Target, the toxin CcdB from Nevskiales (possibly one domain of it): MARFQAYRNTRPSRAEVPFLLDVQSDLVQTGSRLVVPLVRKERYGRLYTRLNLEFTVEGLAVVAAVSDLAAVDARELREAVADLAAQHAEILSAIDFLISGY

Starting antibody Fv: VH: EVQLVESGGGLVQPGGSLRLSCAASGFTFSDTLIHWVRQSPGKGLEWVARILLQNGRTRYADSVKGRFTISADTSKNTAYLQMNSLRAEDTAIYYCSRLEIGSDGYLDYWGQGTLVTVSS VL: DIQMTQSPILLSASVGDRVTITCRASQDIADILAWYQQRTNGSPRLLIYSASKLQSGVPSRFSGSRSGTDFTLTISSLQPEDIADYYCQQSVDLPFTFGAGTKVEIK

Predicted complex (target, then binder):
């Protein structure tokens, strides 16, 4: 699937993390995908504005927990539920800040 | 002040069709999801369908997928449930309920319900 | 689908009694659970959301709690107007699923 799609989380963690945002380049094929958890906003603590972006996915308010960036098996990303590619600049900026401090 | 009013229920033969309406007032309709939930003696409360009014995206229970279509007319603040190929097990009171976008995700207001009877 | 198992089916109590209704989820749903009241010939009314938060306009004698996948609705002092059916509902996954209900009556 295309980068910047939000996928439904099928793991038991989905009660608090309903979606996973794919942020890995499609040019890099490793059998895994680098994802940002999309956490229910009411369950997420204080927002750090440079790191934490807010989205509405499937009507649910979620926060992109960029500091919790993780790899998942690509086979776990089955159901795309939203396309967040329009916000790619903000997503990549948050990731760059986490990694580089800029 | 928030109000949801269902209409369009009635008696129909198996295989028939009905269109339910859910007229909304007292809130910003386009900032919500509208859900249909039905209640029957055999199955209790059962979720049926929902529409996200922001972008028109829909979801359906497996038991109604392919037979029911949820829609909305935002200029009339009204949601609809088109029910085709009706079966005896579709007999229920049908409620519409709202869920605010970006909220905690709970059905906070319900209409009075409209009865659908499918006589076999 | 997430199954919600509610008990008891029928509860008879006296005015002033403490009443407890339980609901068990078939998997972890965190605290993403609601309780509804439905009076005879009425529509469901939201009482408790997020397992323990009281909806505006609901009397403080109603409370909710969670222990793992077990959820409890408590009426601290039953009143005659509390005669109704009560339902739990999970909001984690579609389809939303409901408990089978508990009928509360005054003996």
């Amino acid at each position: 699937m295309a980068r910047f799609q939000a996928y439904r989380n099928t793991r038991p963690s989905r009660a608090e993390v309903p979606f996973l945002l794919d942020v890995q380049s499609d040019l890099v094929q490793t059998g895994s995908r680098l994802v940002v958890p999309l956490v229910r906003k009411e369950r997420y603590g204080r927002l750090y504005t440079r790191l934490n972006l807010e989205f509405t996915v499937e009507g649910l308010a979620v926060v992109a927990a960029v500091s919790d960036l993780a790899a998942v098996d690509a086979r776990e990303l089955r159901e795309a539920v939203a396309d967040l590619a329009a916000q790619h600049a903000e997503i990549l900026s948050a990731i760059d800040f986490l990694i580089s401090g800029y | 002040e928030v109000q949801l009013v269902e209409s369009g229920g009635g008696l129909v033969q198996p295989g028939g069709s009905l269109r339910l309406s859910c007229a909304a007032s007292g809130f910003t309709f386009s900032d919500t999801l509208i859900h249909w939930v039905r209640q029957s003696p055999g199955k209790g409360l059962e979720w049926v369908a929902r529409i996200l009014l922001q972008n028109g995206r829909t979801r359906y229970a497996d038991s109604v997928k392919g037979r029911f279509t949820i829609s909305a007319d935002t200029s009339k603040n009204t949601a609809y449930l088109q029910m085709n190929s009706l079966r005896a097990e579709d007999t229920a009171i049908y409620y519409c309920s709202r869920l605010e976008i970006g909220s905690d995700g709970y059905l906070d207001y319900w209409g009075q319900g409209t009865l659908v009877t499918v006589s076999s | 689908d997430i199954q919600m198992t509610q008990s008891p089916i029928l509860l008879s109590a006296s005015v002033g009694d403490r009443v407890t209704i339980t609901c068990r989820a078939s998997q972890d749903i965190a605290d993403i659970l609601a309780w509804y009241q439905q009076r005879t010939n009425g529509s469901p009314r939201l009482l408790i959301y997020s397992a323990s938060k009281l909806q505006s306009g609901v009397p403080s004698r109603f409370s909710g709690s969670r222990s793992g996948t077990d959820f409890t609705l408590t009426i601290s002092s039953l009143q005659p107007e509390d005669i109704a059916d009560y339902y739990c509902q999970q909001s984690v996954d579609l389809p939303f699923t409901f408990g089978a209900g508990t009928k509360v009556e005054i003996k």

The site on the target comprises Arg14 to Glu16 and Lys41 to Arg43 in helices, Arg8, Arg40, Thr56, Leu60 and Ala61 in strands, and Glu58, Gly59 and Glu79 in loops. In the starting design, the heavy chain faces target Glu58, Gly59 and Glu42, while the light chain covers target Arg14, Ala15, Arg40 and Arg43. Numbering is sequential along each chain and follows no antibody scheme. All structures and outcomes here are computed, and experiments might show otherwise. Each variant is built on and compared with the best design so far, called the incumbent.

Variant 1 combines heavy-chain Leu99Trp and Asp104Tyr with light-chain Ile32Val, which together are predicted to help binding. In CDR-H3, Leu99 has no steady contact, whereas the larger Trp99 reaches target Gly59 and Leu60. Asp104 lies against target Glu42, acid beside acid. Tyr104 removes that pairing, packs against target Lys41 and Glu42, and hydrogen-bonds through its backbone to target Arg40. In CDR-L1, Val32 keeps the contact with target Arg40 but gives up Ala15, which light-chain Ala30 now covers. Heavy-chain Ser103 gains a backbone hydrogen bond with target Ala61, and light-chain Ser50 bonds to target Glu42, although light-chain Ser91 loses its bond to target Arg40. Added packing and reduced repulsion are plausible causes, but no change is isolated. This variant becomes the incumbent.

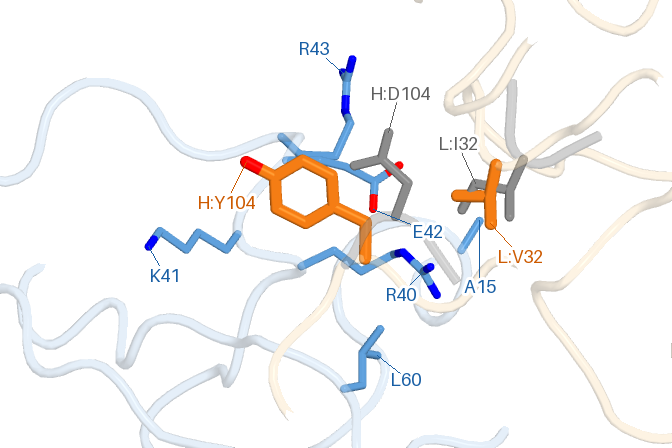
Heavy-chain Asp104Tyr and light-chain Ile32Val near target Ala15, Arg40, Lys41 and Glu42, with old side chains in gray, new ones in orange and target residues in blue. Here and below, any dashes link polar atoms that lie close in one sampled model; the text follows the consensus of the predictions, so the two can differ.

Variant 2 carries light-chain Val32Leu, whose predicted effect is much weaker binding. Val32 rests against target Arg40, but with leucine no reliable bound structure emerges. Isoleucine, which is the same size as leucine, is accommodated in the starting design, so shape may matter more than volume: valine and isoleucine branch at the beta carbon, and leucine branches farther out. Val32 stays.

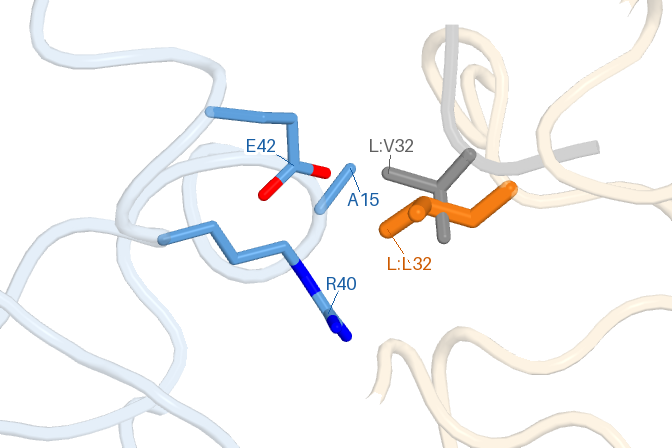
Light-chain Val32Leu with target Ala15, Arg40 and Glu42.

In variant 3, after heavy-chain Leu52Ile and light-chain Asp28Ile, the predicted affinity for the target is higher. Ile52 in CDR-H2 lies against target Glu58, as the leucine does. In CDR-L1, Asp28 only grazes target Pro12 and Ala15, and Ile28 grazes just Ala15. The backbone hydrogen bond from light-chain Ser91 to target Arg40 returns. A subtly better fit is possible, but the contacts do not show which change is responsible. Both are carried forward.

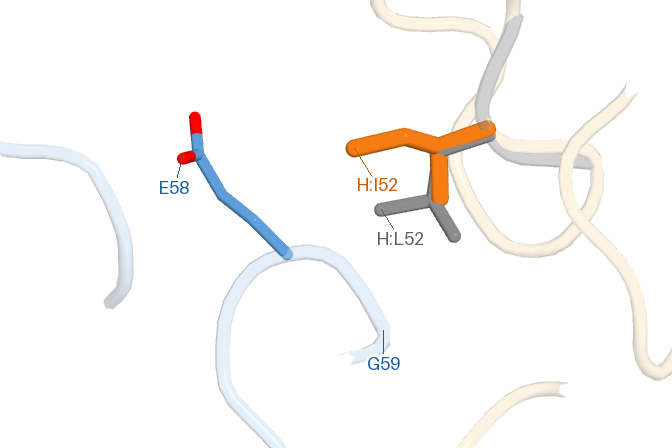
Heavy-chain Leu52Ile beside target Glu58 and Gly59.

For variant 4, there is reason to expect that heavy-chain Arg50His makes binding much weaker. Arg50 in CDR-H2 forms a salt bridge with target Glu58, while also lying near the like-charged target Arg8. Histidine, shorter and mostly neutral, holds no steady contact. Heavy-chain Ile101 picks up target Thr56, but heavy-chain Trp99 and Tyr104 lose their packing against target Gly59 and Lys41, respectively, and light-chain Ser50 loses its bond to target Glu42. The salt bridge appears to be worth more than any repulsion from Arg8, and the arginine is retained.

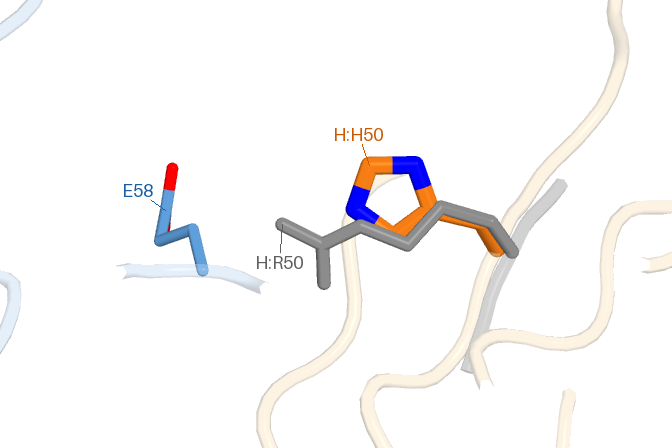
Heavy-chain Arg50His beside target Glu58.

Variant 5 pairs heavy-chain Trp99Thr with light-chain Ile28Asp, a combination predicted to hurt binding. In the incumbent, Trp99 covers target Gly59 and Leu60 and hydrogen-bonds to the Gly59 backbone. The small threonine does neither, while the restored Asp28 again brushes target Pro12 and Ala15. Nearby contacts rearrange: heavy-chain Gly102 replaces Ser103 in bonding to target Ala61, heavy-chain Arg59 gains a salt bridge with target Glu58, and heavy-chain Tyr104 leaves target Lys41. Loss of the indole is the more obvious explanation, though the two changes are not separated. Neither is kept.

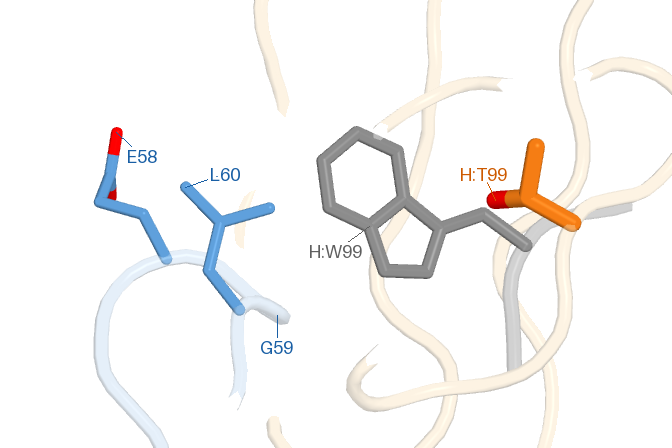
Heavy-chain Trp99Thr with target Glu58, Gly59 and Leu60.

The expected effect of heavy-chain Gly105Asp, in variant 6, is that binding gets much weaker. Gly105 in CDR-H3 makes only glancing contact with target Leu60, and the aspartate skims target Arg40 without forming a salt bridge. Hydrogen bonds disappear between heavy-chain Ser103 and target Ala61, light-chain Ser50 and target Glu42, and light-chain Ser91 and target Arg40. Losses on both chains suggest that the loop needs the compactness or backbone freedom of glycine here. The incumbent stands.

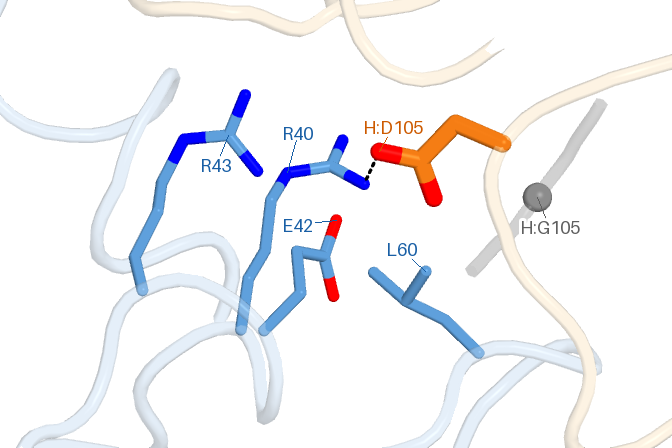
Heavy-chain Gly105Asp among target Arg40, Glu42, Arg43 and Leu60.

In variant 7, after heavy-chain Asp31Arg, the computed affinity is higher. Neither residue at this CDR-H1 position has a steady contact with the target, and the only gain is elsewhere, where heavy-chain Tyr106 settles against target Glu42. The charge reversal may act through longer-range electrostatics or loop positioning, but direct contacts do not explain it. Arg31 joins the incumbent.

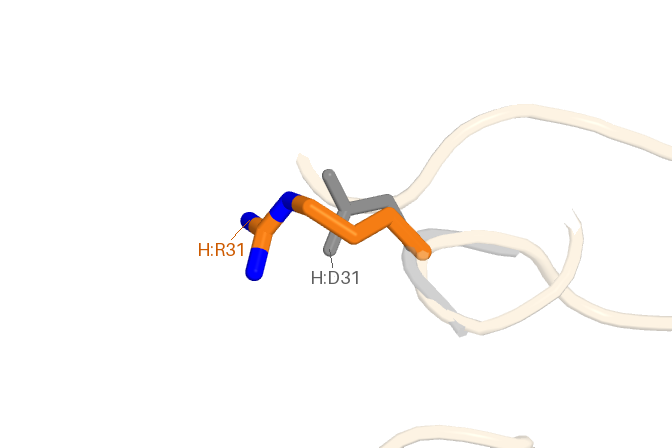
Heavy-chain Asp31Arg, with no target residue close enough to be drawn.

For variant 8, heavy-chain Ile52Phe is expected to make binding much weaker. The phenylalanine still lies against target Glu58, while heavy-chain Tyr106 loses its packing on target Glu42. Since leucine and isoleucine are both accommodated, the rigid ring may be too bulky beside Glu58, although the contacts change little for so large an effect. Ile52 stays.

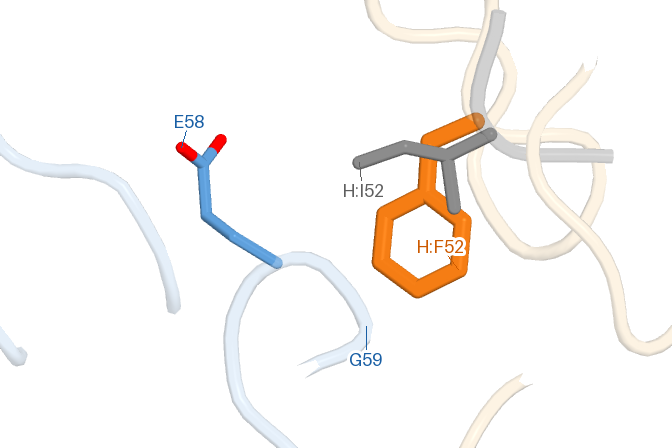
Heavy-chain Ile52Phe beside target Glu58 and Gly59.

Variant 9 combines heavy-chain Ile52Phe and Tyr104Val, which are predicted to hurt binding greatly. Phe52 now touches target Gly59 as well as Glu58. Val104 keeps the contact with target Glu42 but lacks the tyrosine's packing on Lys41 and its backbone bond to Arg40. Heavy-chain Tyr106 also leaves target Glu42, and light-chain Ser91 loses its bond to target Arg40. Because Ile52Phe alone is already very unfavorable, the cost of the valine cannot be read from this result. Both changes are dropped.

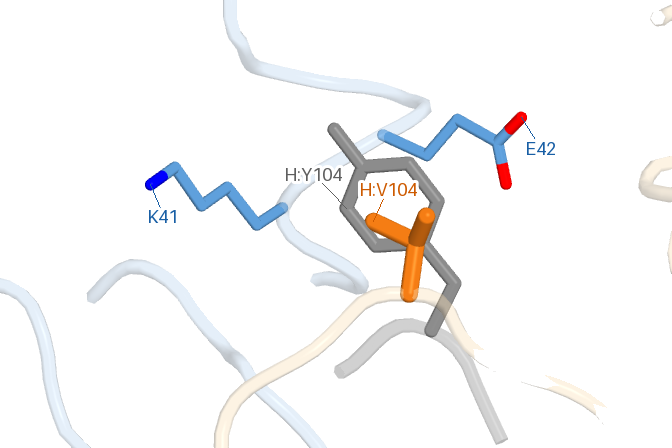
Heavy-chain Tyr104Val with target Lys41 and Glu42.

Variant 10 carries heavy-chain Arg59Val and Ser103Ile with light-chain Ser91Glu and Val92Leu, and the computed effect is much weaker binding. No dependable complex is obtained, so the new contacts are unknown. In the incumbent, Arg59 lies near target Arg8, Ser103 and Ser91 make backbone hydrogen bonds with target Ala61 and Arg40, and Val92 covers target Arg14 and Ala15. Larger side chains at these close contacts might outweigh any relief of repulsion from Arg8, but no single change can be blamed. None is adopted.

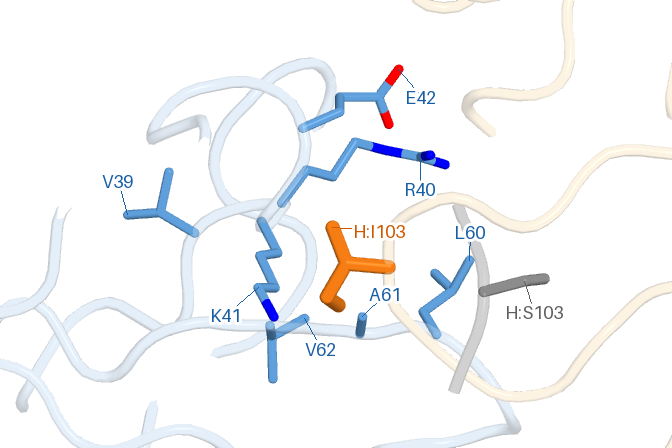
Heavy-chain Ser103Ile, laid onto the earlier design's pose, near target Val39 to Glu42 and Leu60 to Val62.

In variant 11, after light-chain Asp93Ile, the modelled affinity is lower. Asp93 in CDR-L3 both packs against target Arg14 and forms a salt bridge with it, and isoleucine preserves only the packing. Light-chain Gln27 gains a hydrogen bond to target Arg14, while heavy-chain Tyr104 loses contact with target Lys41. A neutral hydrogen bond seems an incomplete substitute for the charge pair, and Asp93 is retained.

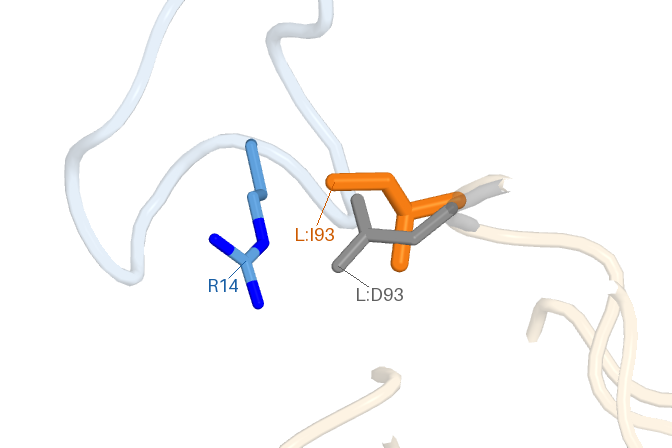
Light-chain Asp93Ile beside target Arg14.

For variant 12, there is reason to expect that heavy-chain Trp99Ser and Ser103Gly with light-chain Ile29Ser make binding much weaker. The bound arrangement is too uncertain to assign contacts. In the incumbent, Trp99 rests on target Leu60, Ser103 pairs with the backbone of target Ala61, and Ile29 grazes target Ala15. Every change shrinks a side chain, which could remove packing and loosen both CDR-H3 and CDR-L1. The result agrees with variant 5 on the value of Trp99 without isolating it. The incumbent is unchanged.

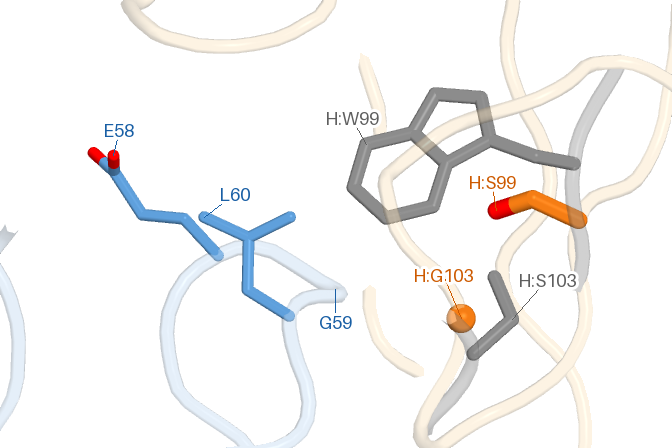
Heavy-chain Ser103Gly and Trp99Ser with target Glu58, Gly59 and Leu60.

Variant 13 introduces light-chain Ala30Arg and Ser91Tyr, which are predicted to hurt binding greatly. Ala30 lies against target Glu16, and arginine turns this into a salt bridge but also approaches the positive target Arg43. Tyr91 loses the serine's backbone bond to target Arg40 and only brushes Arg40 and Glu42. Heavy-chain Tyr106 loses its packing and hydrogen bond with target Glu42, and heavy-chain Arg57 its bond to the backbone of target Val81. The new salt bridge apparently cannot offset the accompanying disruption, and neither change is kept.

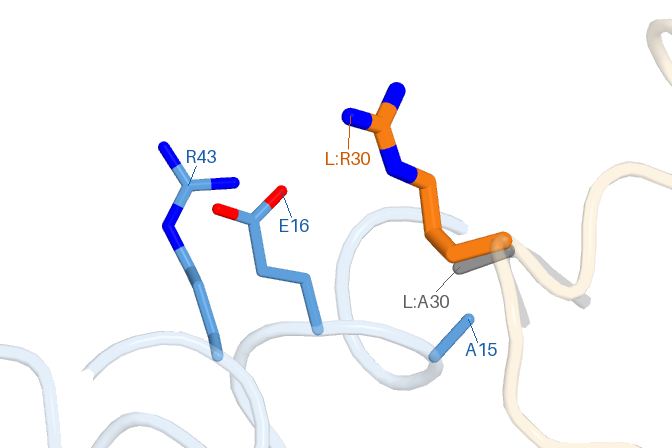
Light-chain Ala30Arg with target Ala15, Glu16 and Arg43.

Variant 14 carries heavy-chain Gln54Asp and Arg57Tyr with light-chain Val32Thr and Ser91Lys, and the predicted effect is stronger binding. Threonine keeps valine's branched shape and its packing on target Arg40, and adds a hydrogen bond to the backbone of target Ala15. Lys91 preserves the backbone bond to target Arg40, so this position can accept a long side chain. In CDR-H2, neither Gln54 nor Asp54 steadily contacts the target, and Tyr57 gives up the arginine's bond to target Val81. The Thr32 hydrogen bond is the most visible gain, but credit belongs to the set, which becomes the incumbent.

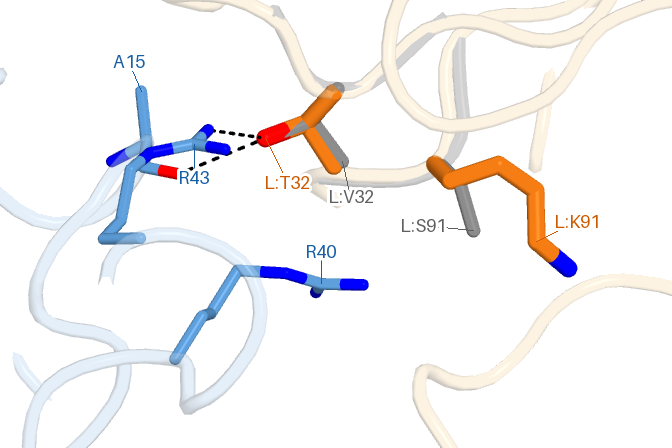
Light-chain Val32Thr and Ser91Lys with target Ala15, Arg40 and Arg43.

In variant 15, after light-chain Asp31Glu, Thr32Lys and Asp93Trp, the predicted affinity is much lower. No credible bound structure is found. Asp31 has only a marginal contact with target Arg43, but the other changes replace Thr32, with its bond to target Ala15, and Asp93, with its salt bridge to target Arg14. Lysine would also bring an unbranched, positive side chain next to target Arg40. These explanations fit variants 2 and 11 but are not separated here, and the changes are dropped.

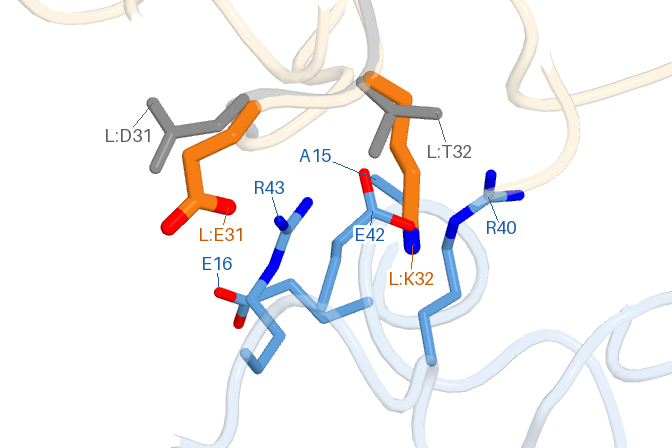
Light-chain Thr32Lys and Asp31Glu, laid onto the earlier design's pose, near target Ala15, Glu16, Arg40, Glu42 and Arg43.

Variant 14 is the best design overall, with a confidently modelled interface and far better predicted binding than the start. It carries heavy-chain Asp31Arg, Leu52Ile, Gln54Asp, Arg57Tyr, Leu99Trp and Asp104Tyr, and light-chain Asp28Ile, Ile32Thr and Ser91Lys.

Final sequence: VH: EVQLVESGGGLVQPGGSLRLSCAASGFTFSRTLIHWVRQSPGKGLEWVARIILDNGYTRYADSVKGRFTISADTSKNTAYLQMNSLRAEDTAIYYCSRWEIGSYGYLDYWGQGTLVTVSS VL: DIQMTQSPILLSASVGDRVTITCRASQIIADTLAWYQQRTNGSPRLLIYSASKLQSGVPSRFSGSRSGTDFTLTISSLQPEDIADYYCQQKVDLPFTFGAGTKVEIK

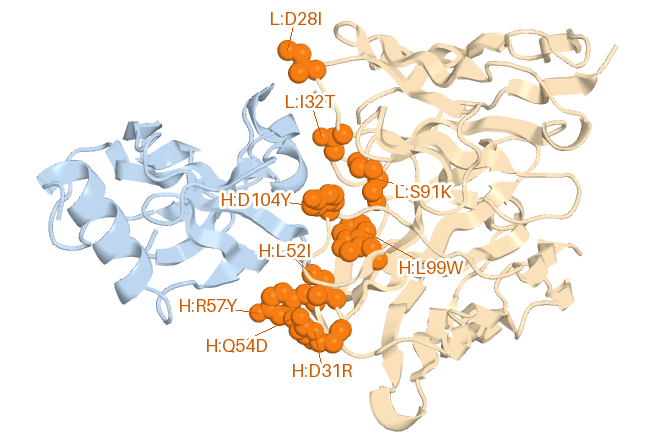
The whole final complex, with the target in pale blue, the binder in pale orange and side chains that differ from the start as orange spheres.

For this target, the predictions favor a salt bridge at each side of the site: heavy-chain Arg50 with target Glu58, flanked by an aliphatic residue at heavy-chain 52, and light-chain Asp93 with target Arg14, flanked by light-chain Val92. Between them, CDR-H3 pairs with the backbone of target Gly59 and Ala61 through Gly102 and Ser103 and keeps glycine at 105. The favored designs place heavy-chain Trp99 on target Leu60 and heavy-chain Tyr104 and Tyr106 around target Lys41 and Glu42, although these aromatics are not tested singly. Target Arg40 suits a small, beta-branched residue at light-chain 32, with threonine also bonding to target Ala15, and a backbone hydrogen bond from light-chain 91. Arginine is preferred to aspartate at heavy-chain 31, despite making no steady contact.

The predictions disfavor giving up either salt bridge, and they disfavor phenylalanine at heavy-chain 52, aspartate at heavy-chain 105 and leucine at light-chain 32. Less certainly, they argue against shrinking heavy-chain Trp99, placing an acid at heavy-chain 104 beside target Glu42, or bringing positive charges from CDR-L1 close to target Arg40 and Arg43.